# Design review: a minibinder for a Lacticaseibacillus HNH endonuclease

The target was an HNH endonuclease from Lacticaseibacillus, possibly a single domain of the protein.

Target sequence: MNNRDRNHSFYLSRKWKYKREVIMKRYNYEDQEQRRYGRVVTATMIHHIYPLDTYPMLALESWNLLPLSQASHNRMHDRLSDEIVGPGIYWQQKRKKDFEKFFATKKIIPPTSKI

The site spanned the target's N-terminal helices, a stretch from Leu52 to Ser62, and a C-terminal segment from Phe102 to Ser113. The binder, 63 residues long, met it with an N-terminal loop and the first two of its three helices.

Starting binder: MNENEVDYTEEDLRVLANAAQYILEHGKAERVRRLAMAFALALLDGDTDEASRLIAELKEIVE

Predicted complex (target, then binder):
């Protein structure tokens, strides 16, 4: 089973489809990375700031969901290694307190990221 | 409640956090990734028997 097959069922789920629309509408369907630079670009997808493959427990957390165009999304990951890079790291740092709070509510030590 | 589609128990969240840590420390943790996602999907579908089986298997690997 490859990475795409594992996540495919999640992206087809009714709960994801509903959440995606809520988040897109909340952000007026605008690419949030381009908005940082004063540009209005239509978002076509939702990026998981803390990746779905590592953090399925964060899959539906609104603070973890970021509307992006495909171009901005491509800049979040290194194409070959699929590691979070550049702008992706910025968003993880921006959401770090939300990440820590999510686990702290249950008194769980959050996973250690070198980011 | 709509912001958090799944209300994880403290024990389940601990296992999932350990799984995430395992993935971060090991470059090829495909089975752990598969089990964690399958568990989350089982909870979303309300399949508590499957979720219990999956989290127990995951716990055995990451703890």

All structures and binding outcomes here were computed, not measured. Each variant was built on the running best, initially the starting binder, and compared with it.

## Helix 1 and the surrounding face

The predicted outcome of A17I was a strongly destabilized complex. Binder Ala17, in helix 1, had rested against target Phe103 and Pro111. With isoleucine, no reliable binding arrangement emerged, possibly because a branched side chain did not fit there.

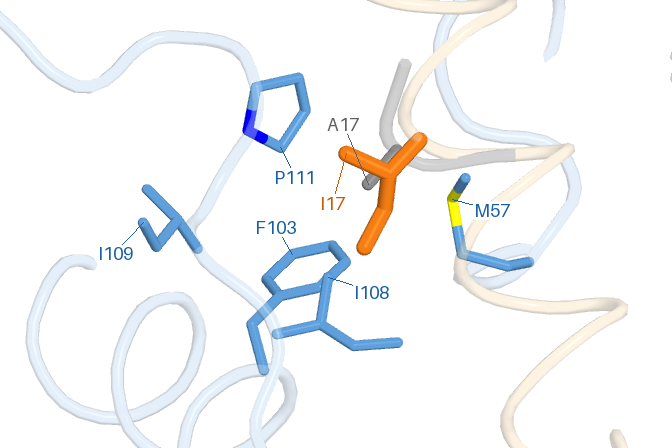
A17I beside target Phe103 and Pro111, with the old side chain gray, the new one orange and target residues blue. These views use one predicted model apiece and draw its polar contacts as dashes; the text counts only contacts that most of the models share.

For the E5D, L13Y and A20I variant, predicted binding deteriorated sharply. Binder Glu5 had touched target Leu60, Leu13 had nestled among target Met57, Phe102, Phe103, Lys106 and Ile108, and Ala20 had met target Tyr55 and Pro111. The variant could not be placed reliably. Crowding along helix 1 was plausible, but no single substitution could be blamed.

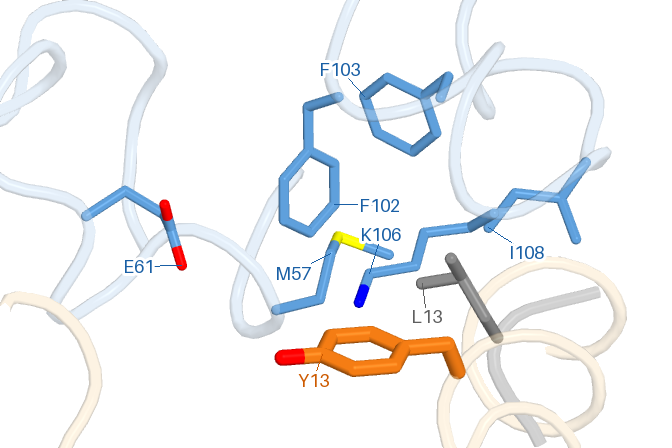
L13Y among target Met57, Phe102, Phe103, Lys106 and Ile108.

The Q21Y, E30M and L41A variant seemed, in the model, to bind far less strongly than the running best. It altered binder Gln21, hydrogen-bonded to the target's Thr112 backbone; Glu30, salt-bridged to target Arg6; and Leu41, lying against target Ser9 and Phe10. Its placement was uncertain, and the three effects could not be separated.

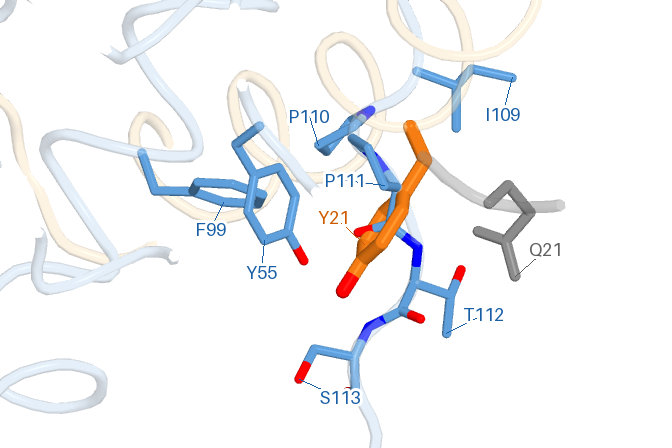
Q21Y near target Pro111 and Thr112, with the variant laid onto the earlier design's pose.

When the binder took on E5M, A20K and Q21M, its predicted engagement was severely impaired, again without a dependable arrangement. Lysine brought a long, charged side chain to where Ala20 had met target Tyr55 and Pro111, while the methionines removed the charge of binder Glu5 and the hydrogen-bonding amide of Gln21. Any of these might have contributed, and the starting binder remained the running best.

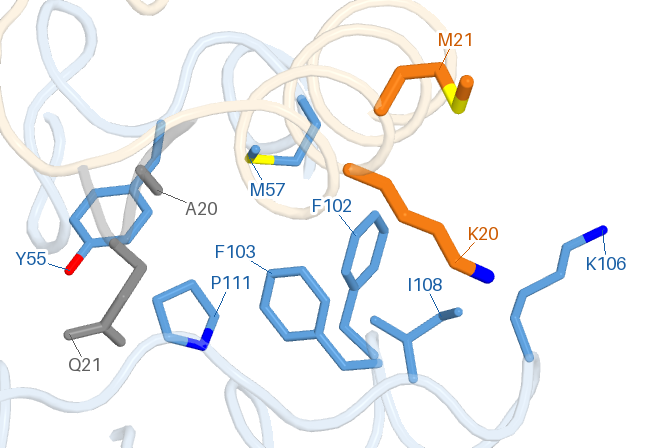
A20K and Q21M near target Tyr55, Met57 and Pro111, with the variant laid onto the earlier design's pose.

## The N-terminal loop and the end of helix 2

The predicted outcome of Y8F was an essentially unchanged complex. Phenylalanine kept this binder loop position against target Met57, although the backbone hydrogen bond to target Lys106 disappeared, as did binder Met37's contact with target Pro56. The tyrosine hydroxyl appeared dispensable, but the substitution was not kept.

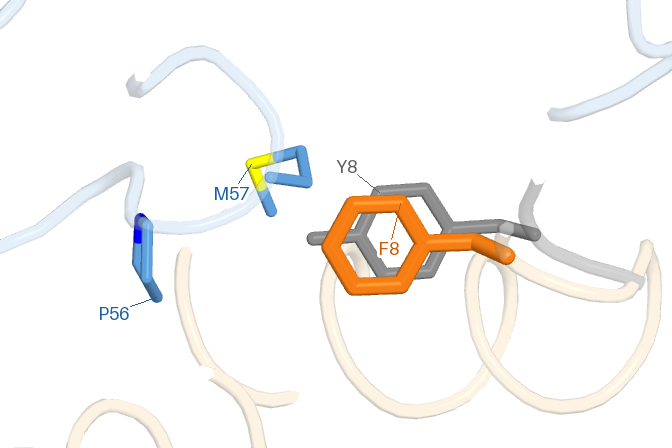
Y8F beside target Pro56 and Met57.

For the L44M variant, predicted binding improved greatly. Binder Leu44, in helix 2, had touched target Phe10 and Lys15; methionine kept both and also reached target Leu60. Its longer, flexible chain probably filled this largely nonpolar patch better. Elsewhere, binder Asn4 gained contact with target Tyr18, and Glu5 came near the similarly charged target Glu61. This variant became the running best.

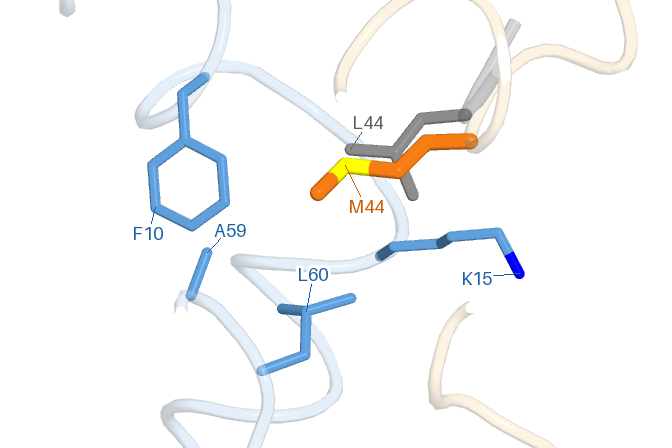
L44M among target Phe10, Lys15, Ala59 and Leu60.

The N2S variant seemed, in the model, to bind about as strongly as the running best. Neither asparagine nor serine at this binder loop position touched the target consistently, which probably explained the indifference. Asn2 stayed.

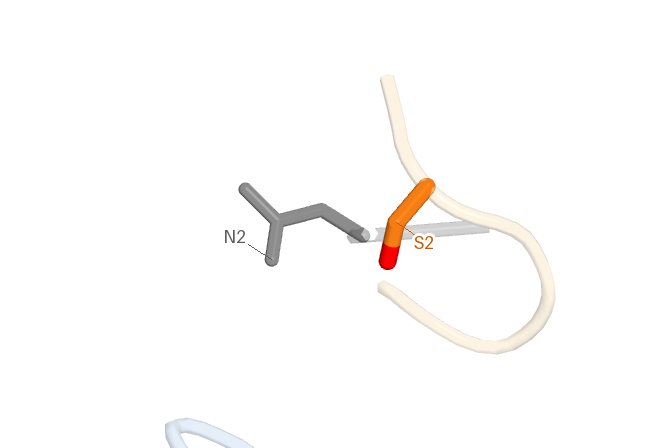
N2S, with no target residue close enough to be drawn.

## Both sides of the helical face

When the binder took on Q21R, its predicted engagement was preserved. Arginine exchanged glutamine's hydrogen bond to the target's Thr112 backbone for one to the Ile109 backbone, and lay against target Pro111. Binder Ala17 lost touch with target Phe103. The trade appeared even and was not adopted at this stage.

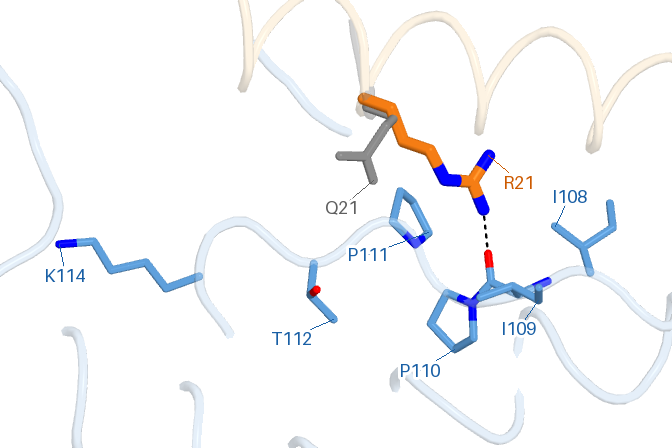
Q21R along target Ile109, Pro111 and Thr112.

The predicted outcome of E5R, A17N and M37F together was a strongly destabilized complex. Binder Arg5 made no lasting contact, while Asn17 hydrogen-bonded to the target's Ile109 backbone but lacked alanine's contact with Phe103. In helix 2, Phe37 left methionine's target partners Arg6 and Pro56, kept Leu52, and reached Leu12, Trp16, Ala59 and Leu60.

The binder settled differently, gaining a salt bridge from its Asp45 to target Lys15 but losing its Leu13 contact with target Phe103 and its Tyr8 backbone bond to target Lys106. The new contacts apparently did not compensate, though no substitution was isolated as the cause.

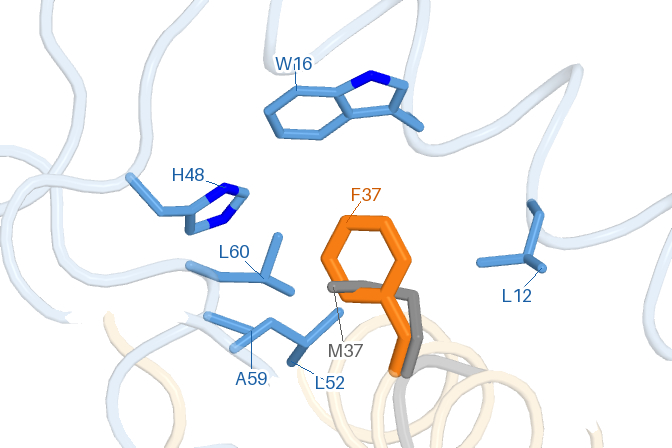
M37F near target Leu12, Trp16, Leu52 and Leu60, with the old binder laid onto the new pose.

For the Q21R, E30Y and S52A variant, predicted binding improved. Binder Arg21 again engaged target Ile109 and Pro111. Tyr30, in helix 2, replaced a salt bridge to target Arg6 with side-chain packing, while binder position 52, in helix 3, stayed clear of the target. Since Q21R alone had been neutral, the gain probably involved the other substitutions or the combination. All three were carried forward.

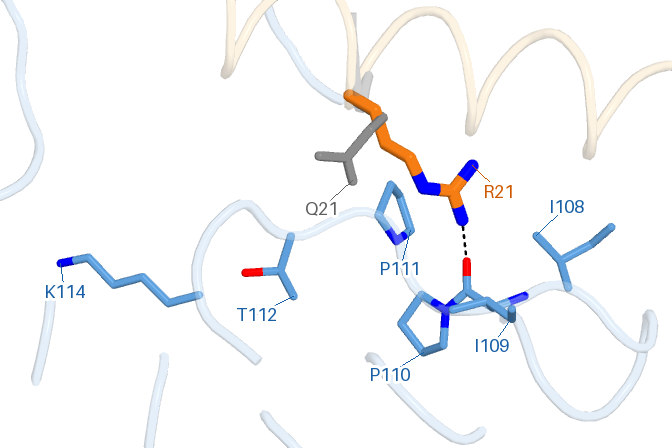
Q21R beside target Ile109, Pro110, Pro111 and Thr112.

## Around target Pro56 and Met57

The A36Q variant seemed, in the model, to bind far less strongly than the running best. Binder Ala36, in helix 2, had sat against target Pro56. Glutamine kept that contact and added a hydrogen bond to the target's Thr54 backbone, but binder Arg33 lost its packing and salt bridge with target Asp53. The larger, polar side chain may have disturbed a close fit.

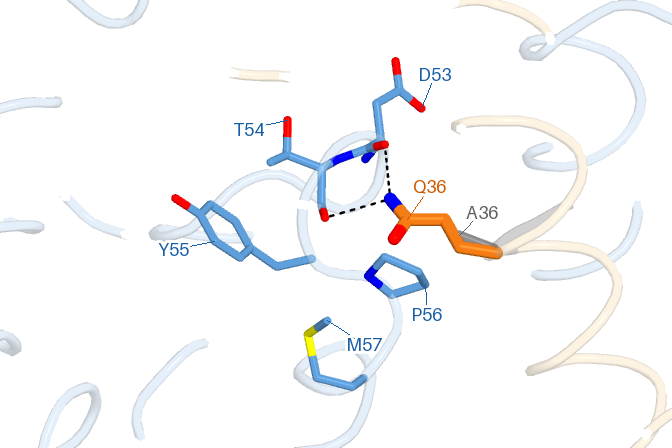
A36Q beside target Asp53, Thr54 and Pro56.

When the binder took on A40V, its predicted engagement was enhanced. Valine, a helical turn beyond Ala36, touched target Pro56 as alanine had, and binder Tyr8 gained contact with target Phe102. A little more nonpolar bulk probably fitted the proline ring more snugly. This variant became the running best.

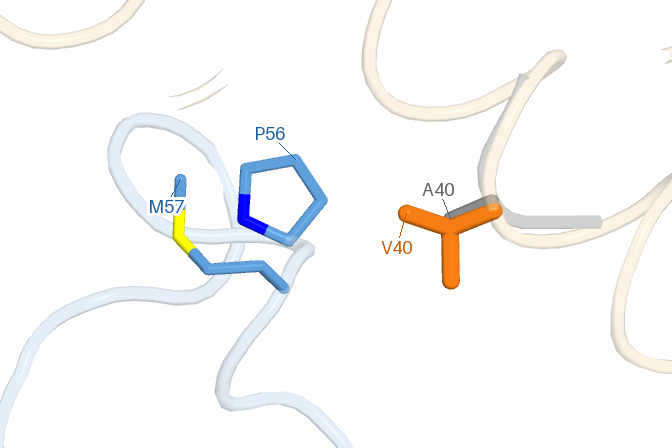
A40V beside target Pro56 and Met57.

The predicted outcome of L16F was a strongly destabilized complex. Binder Leu16, in helix 1, had touched target Met57, and phenylalanine touched both Met57 and Pro56. The contacts did not explain the loss, though the rigid ring may have been too bulky.

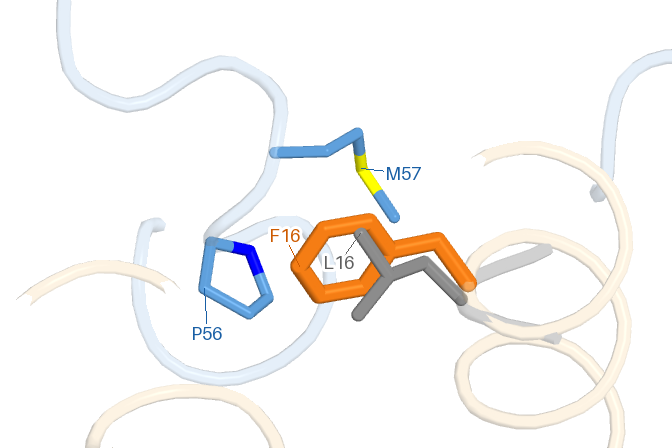
L16F beside target Pro56 and Met57.

## Along helix 1 and the loop before it

For the A17I variant, now built on the running best with Val40, predicted binding deteriorated. Isoleucine kept alanine's contact with target Phe103 but lost Pro111, and binder Leu24 lost target Thr112. As with the earlier A17I, this suggested too little room for a branched side chain.

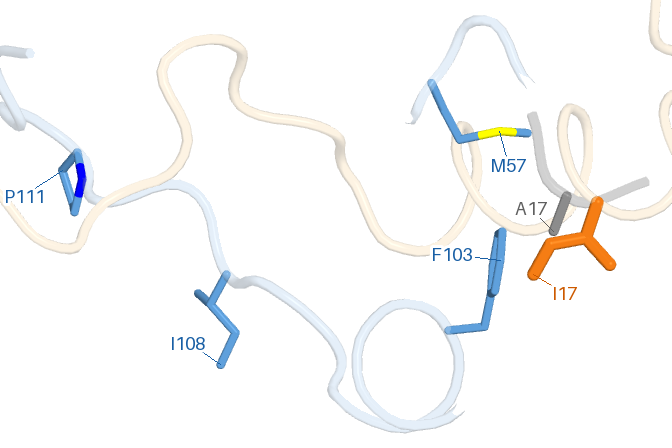
A17I near target Phe103, Ile108 and Pro111.

The E5S variant seemed, in the model, to bind about as strongly as the running best. Binder Glu5 had formed a salt bridge with target Lys19 and touched target Leu60 and Glu61; serine only grazed the latter two. Relief from repulsion by Glu61 may have offset the lost bridge. Glu5 stayed.

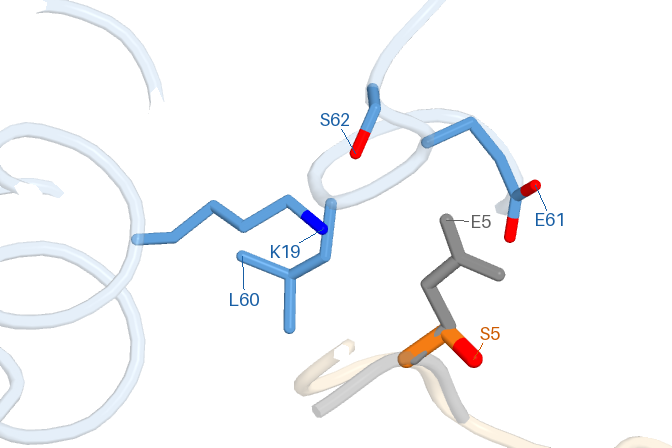
E5S near target Lys19, Leu60 and Glu61.

When the binder took on A20V, its predicted engagement was preserved. Valine kept target Tyr55 and Pro111 and added Met57. Binder Tyr8 gained a hydrogen bond to target Met57, and Arg33 gained bonds to target Asp53 and Thr54, but binder Leu24 lost target Thr54 and Thr112. These changes apparently balanced, and Ala20 stayed.

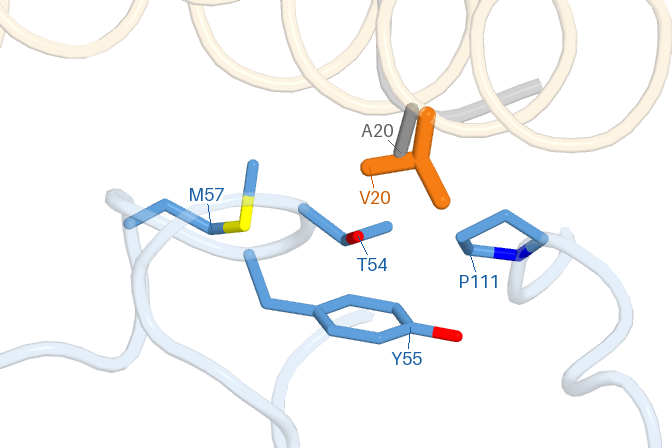
A20V among target Thr54, Tyr55, Met57 and Pro111.

The predicted outcome of E5V was an essentially unchanged complex. Valine touched only target Leu60, giving up both the attraction to target Lys19 and the repulsion from Glu61. As with serine, the two may have cancelled, and the substitution was not kept.

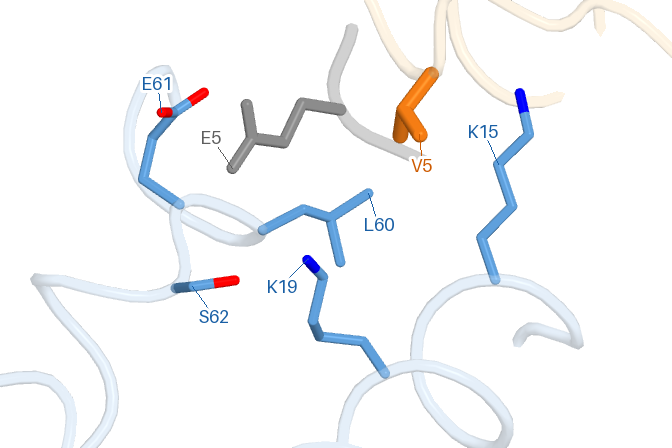
E5V near target Lys19, Leu60 and Glu61.

## What the target favored

The best design overall carried Q21R, E30Y, A40V, L44M and S52A. It had a confidently modelled interface and was predicted to bind far better than the starting binder.

Final binder: MNENEVDYTEEDLRVLANAARYILEHGKAYRVRRLAMAFVLALMDGDTDEAARLIAELKEIVE

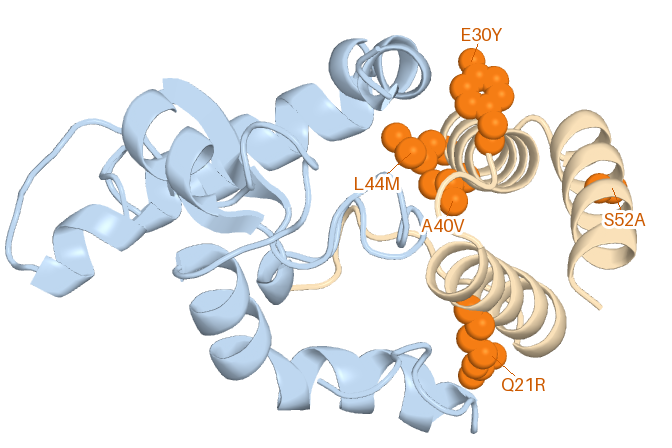
The final complex, with the target pale blue, the binder pale orange and side chains that differ from the start as orange spheres.

The predictions favored closely fitted nonpolar side chains. In binder helix 2, these were methionine at 44, reaching target Phe10, Lys15 and Leu60, and valine at 40 against target Pro56, with Met37 and Leu41 alongside. In helix 1, they were leucine at 13 and 16 around target Met57, alanine at 17 against target Phe103 and Pro111, and alanine or valine at 20. Leu13, Met37 and Leu41 were changed only in combinations, so their individual importance remained uncertain.

Peripheral binder positions were more forgiving: 5 accepted glutamate, serine or valine, 8 either tyrosine or phenylalanine, and 21 glutamine or arginine bonded to the target backbone. The predictions argued against isoleucine at binder position 17, phenylalanine at 16 and glutamine at 36, even though the last two added contacts.